Student: The starting design is a nanobody against a HigA family addiction module antidote protein from Leptolyngbyaceae.

Target sequence: MTETRFNHLPLCDRPMPAAEVIKDMYMEDMSGAQLATAIDVSASTVSRMLNGKSALTPELAIKICAHIGGSPAVLMRIETEYRLAIAQLETDTSKIKPRELVTA

Starting nanobody: EVQLQASGGGLVQPGGSLRLSCAASGIRISYYEMSWYRQAPGKQREVVATINFFGEIKYQDSVEGRFTISRDMAKNTVYLQMNSLKPEDTAVYFCNAQHILKPGIQYWGQGTQVTVSS

Predicted structure:
């Protein structure tokens, strides 16, 4: 992954796509092609997700975890926080006003 | 080989402070939920503080406001700053690393004794 827009943050605060976590778990044990075969998904689908060309979907997360273990919910939270962080860099909210809330 | 080396324990008077360190080797702590546990004589081991993958922190009610968990990714080390220590905090303190994705993969450090007495 080559995302650098978060380099101003400490390492523990930088958002990370689920693809990087998945690769770190299996970089020495399995190729993307082997993973694709194991979960009956096209090699192109797995490759695009692992290379950051597409987001991890809930269905793909479930299939991956069925093979490698772990929690699809954890993978999806990782991905969602990453995608939200990217979207926050790219989404202009300057014209959107917070709703004023009345406290008790 | 994975090792979690806990250190920094000792004897301290009530109201005193200690800083525990847990240096990890063989894993990157960023892929683990890191916790401090303690076990007093005759009691079950209990979780004291946890910092997860996302940086979210939880404390046992009895230590919140007095203890602070933190981590340094560059040193691959997790810390527990213990202030306003009480005799009830006397225990062996252990660090624990729980893998965020592989259930059942966890590691324990050897304990470090903390004794709070006048």
């Amino acid at each position: 992954m080559t995302e650098t827009r978060f380099n101003h943050l400490p390492l523990c605060d930088r958002p990370m796509p689920a693809a990087e976590v998945i690769k770190d778990m299996y970089m020495e044990d399995m190729s993307g092609a082997q993973l694709a075969t194991a979960i009956d998904v096209s090699a192109s689908t797995v490759s695009r997700m692992l290379n950051g060309k597409s987001a991890l979907t809930p269905e793909l997360a479930i299939k991956i975890c069925a093979h490698i273990g772990g929690s699809p919910a954890v993978l999806m939270r990782i991905e969602t926080e990453y995608r939200l962080a990217i979207a926050q860099l790219e989404t202009d909210t300057s014209k959107i006003k917070p709703r004023e809330l009345v406290t008790a | 080989e994975v090792q979690l080396q806990a250190s920094g324990g000792g004897l301290v008077q009530p109201g005193g402070s200690l800083r525990l360190s847990c240096a990890a080797s063989g894993i990157r702590i960023s892929y683990y939920e890191m916790s401090w546990y303690r076990q007093a004589p005759g009691k079950q081991r209990e979780v004291v503080a946890t910092i997860n993958f996302f940086g979210e922190i939880k404390y046992q009610d009895s230590v919140e406001g007095r203890f602070t968990i933190s981590r340094d990714m560059a040193k691959n080390t997790v810390y527990l700053q213990m202030n306003s220590l009480k005799p009830e905090d006397t225990a062996v303190y252990f660090c624990n690393a729980q893998h965020i994705l592989k259930p059942g993969i966890q590691y324990w450090g050897q304990g470090t004794q903390v004794t709070v007495s006048s």

How does it sit on the target?

Tutor: All structures and binding outcomes here come from computation, not measurement. Numbering is sequential along each chain, not an antibody scheme.

In CDR1, Tyr31 rests against target Met16 and Asp24, hydrogen bonding to the latter. In CDR2, Phe53 meets target Ile78, Phe54 lies across target Arg77, Ile78 and Glu81, and Glu56 forms a salt bridge with that arginine. Framework Met73 touches target Leu11 and Cys12. In CDR3, Leu101 sits among target Val21, Met25, Val74 and Leu75, sharing a backbone hydrogen bond with target Gly70, while Lys102 leans on target Met25.

Student: What happens on changing the binder's tyrosine 31 to lysine and leucine 101 to glutamine?

Tutor: Predicted binding is weaker. The mutant has no reliable placement, so its contacts are unknown. Losing aromatic and aliphatic packing may hurt, but neither change can be singled out.

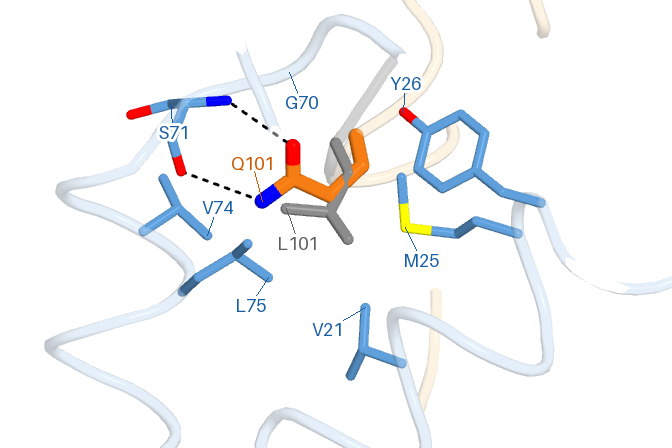
Leucine 101 to glutamine, old side chain gray and new orange, with target residues including Val21, Met25 and Leu75 in blue. In every panel, a dashed line is a polar contact in that particular model; the description keeps to bonds found in a majority of the models.

Student: And phenylalanine 53 to isoleucine with phenylalanine 54 to glutamate?

Tutor: Predicted affinity decreases sharply, and no dependable pose emerges. Both rings normally cover target Ile78. A glutamate might also be repelled by target Glu81.

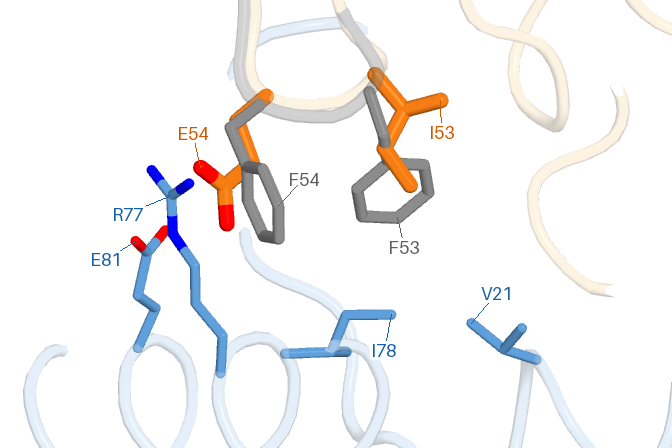
Phenylalanine 53 to isoleucine and phenylalanine 54 to glutamate, overlaid on the earlier pose, with target Val21, Arg77, Ile78 and Glu81.

Student: What about isoleucine 100 to proline?

Tutor: The modelled interaction gets much weaker, with an uncertain pose. The isoleucine only grazes target Val21, Val74 and Ile78, so lost contacts explain little. Proline restricts the backbone and may distort CDR3.

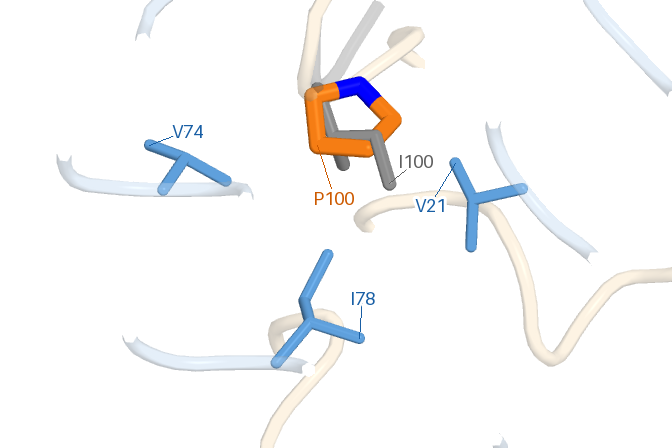
Isoleucine 100 to proline, with target Val21, Val74 and Ile78.

Student: How does proline 103 to leucine fare?

Tutor: Predicted binding is essentially unchanged. Proline just brushes target Gly70, and leucine finds no lasting contact. The starting design remains the running best.

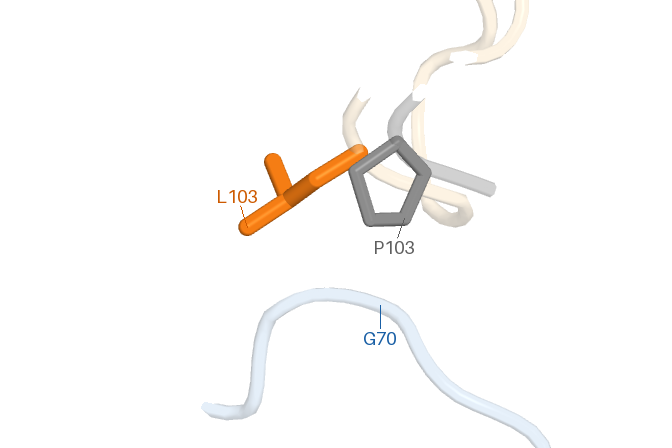
Proline 103 to leucine, with target Gly70.

Student: And glutamate 56 to glutamine with leucine 101 to tryptophan?

Tutor: This mutant underperforms in silico and cannot be placed with confidence. Glutamine lacks the charge for the salt bridge to target Arg77, and tryptophan may crowd the leucine's site. Either could be responsible.

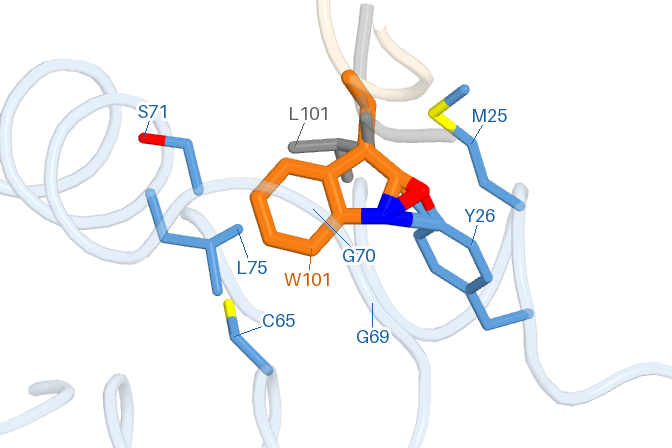
Leucine 101 to tryptophan, with target Met25, Tyr26, Gly70 and Leu75.

Student: What does serine 30 to arginine do?

Tutor: Predicted affinity increases. Serine has no steady partner, whereas arginine hydrogen bonds to the backbone of target Arg14 and lies against target Met16. Its length apparently brings a hydrogen bond donor within reach of unused surface. This becomes the running best.

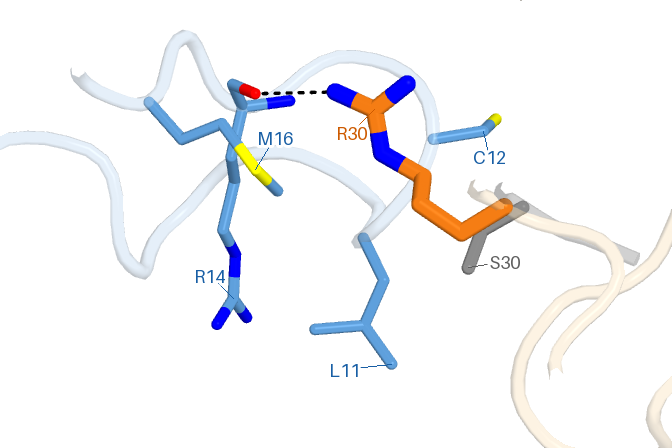
Serine 30 to arginine, with target Leu11, Cys12, Arg14 and Met16.

Student: From there, what about arginine 30 to tyrosine with leucine 101 to asparagine?

Tutor: The modelled interaction gets weaker. Tyrosine still touches target Met16 but loses the bond to target Arg14. Asparagine keeps much of leucine's packing and bonds to the target backbone at Ser71 instead of Gly70. Binder His99 and Lys102 gain hydrogen bonds to target Asp24, but the pair of changes is still a net loss.

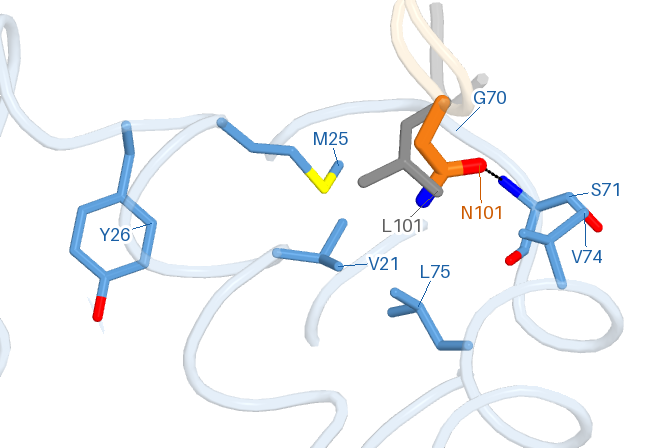
Leucine 101 to asparagine, with target Met25, Gly70, Ser71 and Val74.

Student: And leucine 101 to tyrosine?

Tutor: Predicted binding is weaker. The ring contacts target Val21, Met25, Gly70, Val74 and Leu75, but the backbone bond to Gly70 disappears, as does leucine's contact with target Tyr26 in the running best. The bulkier residue may shift the loop.

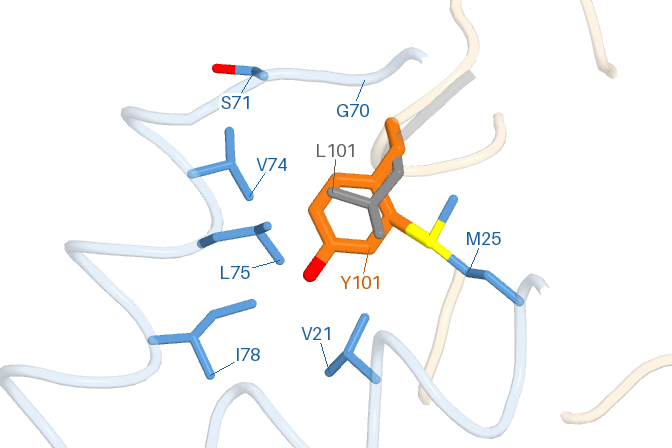
Leucine 101 to tyrosine, with target Val21, Met25, Gly70 and Leu75.

Student: What of arginine 30 to leucine with phenylalanine 54 to serine?

Tutor: Predicted affinity decreases greatly, leaving no trustworthy pose. Leucine cannot reproduce arginine's hydrogen bond to target Arg14, and serine is probably too small to cover target Arg77, Ile78 and Glu81. This mutant cannot separate those costs.

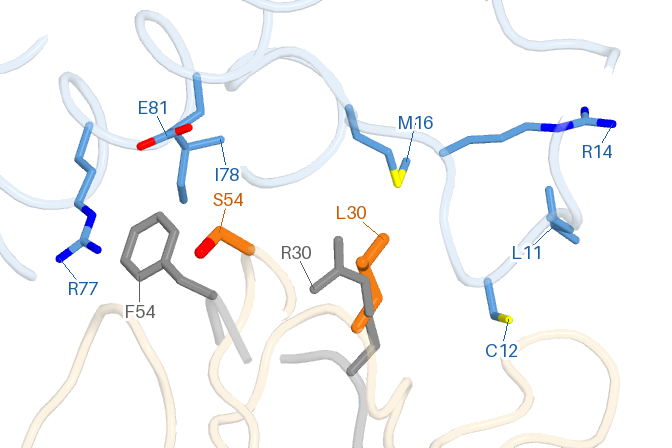
Arginine 30 to leucine and phenylalanine 54 to serine, with target Arg14, Met16, Arg77, Ile78 and Glu81.

Student: And leucine 101 to asparagine alone?

Tutor: It outperforms the running best in silico and is carried forward. Asparagine retains contact with target Met25, Val74 and Leu75, exchanging the Gly70 bond for one to the backbone of target Ser71. Binder His99 gains a hydrogen bond to target Asp24, while binder Ile100 and Lys102 settle against target Val74 and Met25, respectively. A compact amide seems to suit this boundary between nonpolar side chains and exposed backbone. The result also points to arginine 30 to tyrosine as the liability in the earlier pairing.

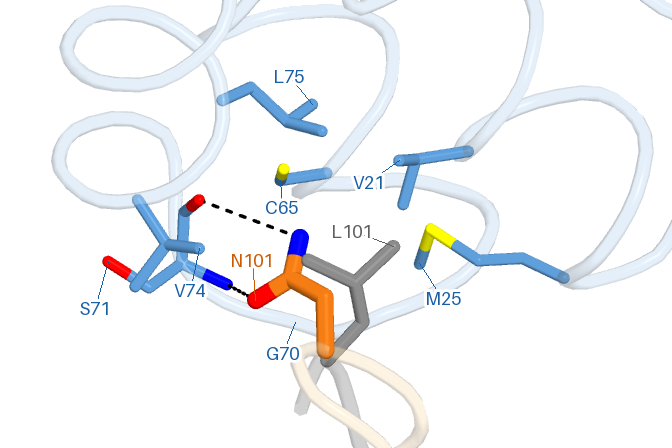
Leucine 101 to asparagine, with target Met25, Ser71, Val74 and Leu75.

Student: What follows from lysine 102 to asparagine?

Tutor: Predicted binding is far weaker. Lysine rests on target Met25, but asparagine holds no stable contact, and binder Pro103 leaves target Gly69. Lysine's long hydrocarbon stem probably supplies packing that binder His99, now touching that methionine, cannot replace.

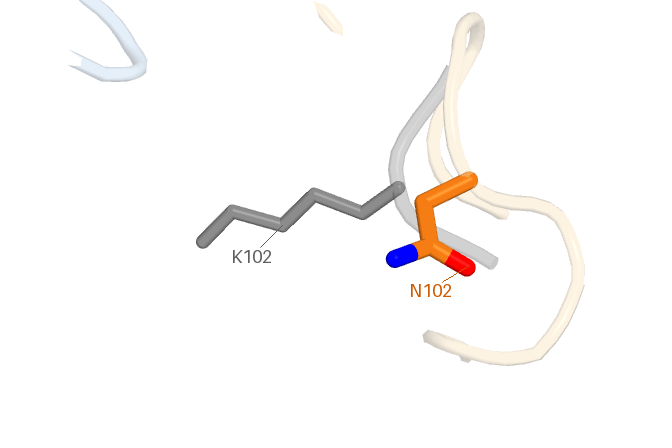
Lysine 102 to asparagine, with the old binder overlaid on the new pose.

Student: How about tyrosine 31 to phenylalanine with isoleucine 100 to valine?

Tutor: The modelled interaction gets stronger, making this the running best. Phenylalanine covers target Met16, Glu20, Val21 and Asp24 just as tyrosine does, so the hydroxyl appears dispensable. Valine touches target Val21 where isoleucine touches target Val74. These contacts do not clearly explain the gain, and neither change can take sole credit.

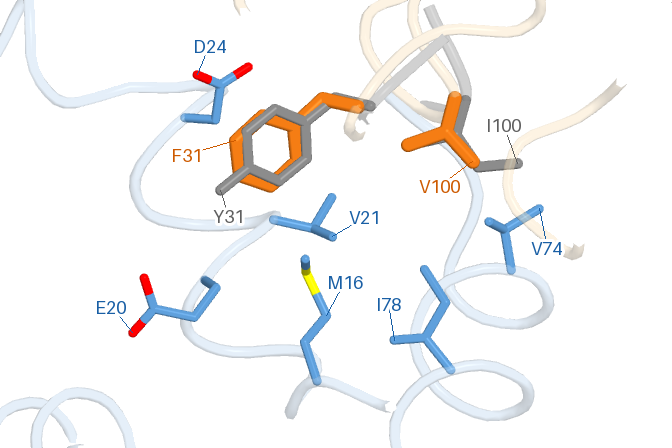
Tyrosine 31 to phenylalanine and isoleucine 100 to valine, with target Met16, Glu20, Val21, Asp24 and Val74.

Student: And phenylalanine 54 to leucine?

Tutor: That underperforms by a wide margin in silico. Leucine keeps target Glu81 but loses Arg77 and Ile78, and binder Phe53 slips off target Met16 and Val21. Being hydrophobic seems insufficient here: the broad ring may both cover the helix and support its neighbour.

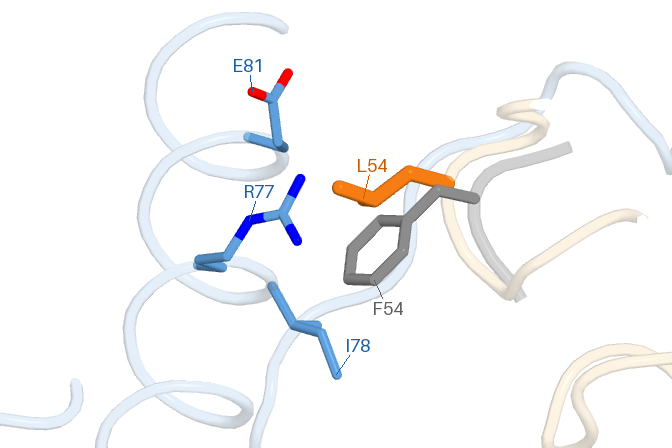
Phenylalanine 54 to leucine, with target Arg77, Ile78 and Glu81.

Student: What about phenylalanine 31 to tryptophan with asparagine 101 to tyrosine?

Tutor: Predicted affinity decreases steeply, and the pose is unresolved. Both replacements are larger, and the amide that bonds to target Ser71 is gone. Crowding is plausible at either position.

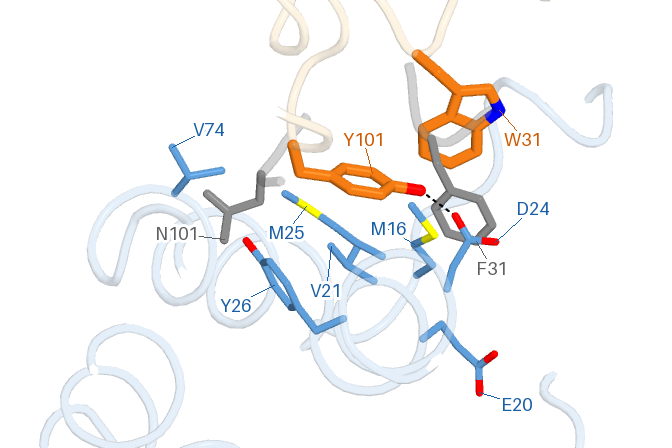
Phenylalanine 31 to tryptophan and asparagine 101 to tyrosine, with target Met16, Val21, Asp24 and Met25.

Student: And phenylalanine 54 to serine alone?

Tutor: The modelled interaction gets far weaker. The ring's packing dwindles to a faint touch on target Glu81. Binder Phe53 gains that glutamate but loses target Val21, and binder Arg30 loses its bond to target Arg14. As with leucine, removing the ring seems to unsettle other contacts.

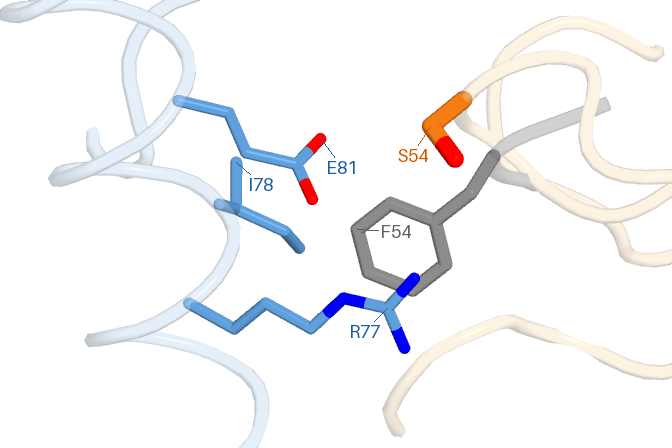
Phenylalanine 54 to serine, with target Arg77, Ile78 and Glu81.

Student: How does phenylalanine 31 to proline fare?

Tutor: Predicted binding is weaker. Proline merely skims target Asp24, giving up the ring's contacts with target Met16, Glu20 and Val21. It probably lacks the reach to cover this patch.

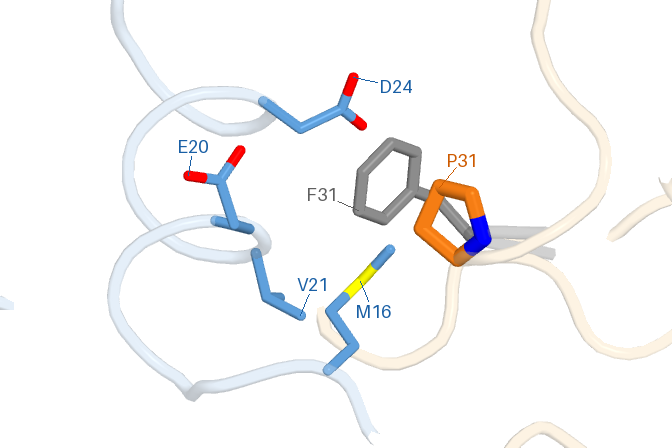
Phenylalanine 31 to proline, with target Met16, Glu20, Val21 and Asp24.

Student: What does asparagine 101 to valine do?

Tutor: Predicted affinity decreases. Valine still meets target Met25, Gly70 and Leu75 and bonds to target Ser71 through its own backbone. However, it loses target Val74, and binder His99 loses its bond to target Asp24. New contacts elsewhere in CDR3 apparently do not compensate.

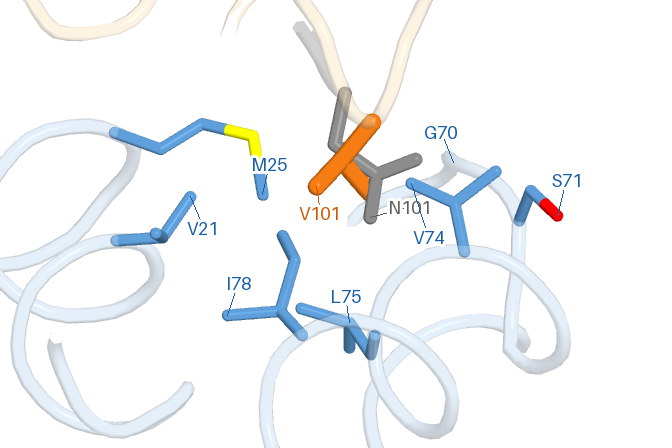
Asparagine 101 to valine, with target Met25, Gly70, Ser71 and Leu75.

Student: And asparagine 101 to phenylalanine?

Tutor: It underperforms in silico. The ring reaches target Val21, Cys65 and Ile68, with a backbone bond to target Ser71. Yet binder His99 again loses its bond to target Asp24, and binder Phe31 leaves target Glu20. Extra local packing seems to come at the expense of the surrounding fit.

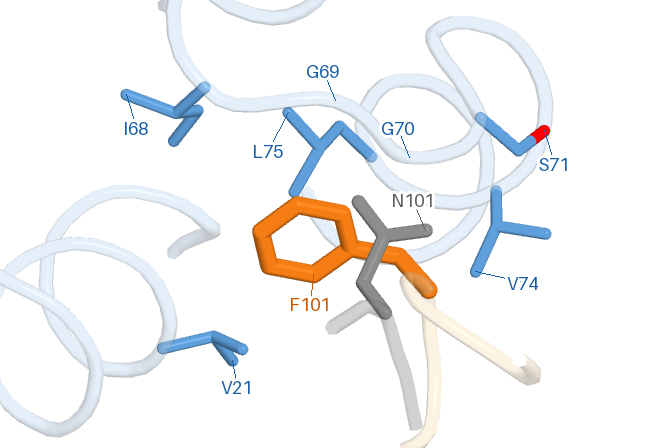
Asparagine 101 to phenylalanine, with target Val21, Ile68, Ser71 and Val74.

Student: Which design is best overall?

Tutor: The one combining serine 30 to arginine, tyrosine 31 to phenylalanine, isoleucine 100 to valine and leucine 101 to asparagine. Its predicted binding is much stronger than the starting design's, and its interface is modelled with confidence.

Final sequence: EVQLQASGGGLVQPGGSLRLSCAASGIRIRFYEMSWYRQAPGKQREVVATINFFGEIKYQDSVEGRFTISRDMAKNTVYLQMNSLKPEDTAVYFCNAQHVNKPGIQYWGQGTQVTVSS

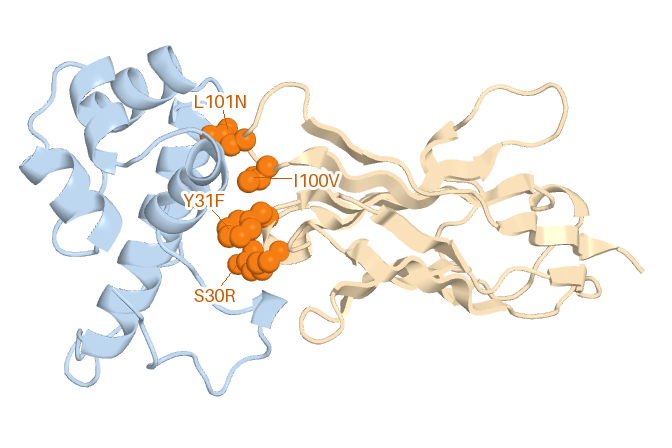
The final complex, target pale blue and binder pale orange, with side chains that differ from the start as orange spheres.

Student: So what does this target want from a binder?

Tutor: The predictions favor aromatic cover for its helical surfaces, especially binder Phe54 over target Arg77, Ile78 and Glu81, with Phe53 alongside, and binder Phe31 over target Met16, Glu20, Val21 and Asp24. They favor a long donor, Arg30, reaching the backbone of target Arg14, and a compact amide, Asn101, bonding to the backbone of target Ser71, accompanied by binder His99 on target Asp24. Binder Lys102 supplies a long side chain against target Met25. The binder's Glu56 salt bridge and Met73 packing persist, although no mutant isolates their value.

The predictions argue against shrinking binder position 54, shortening 102, placing proline at 31 or 100, or replacing Asn101 with a hydrophobic or aromatic residue simply because its surroundings look greasy.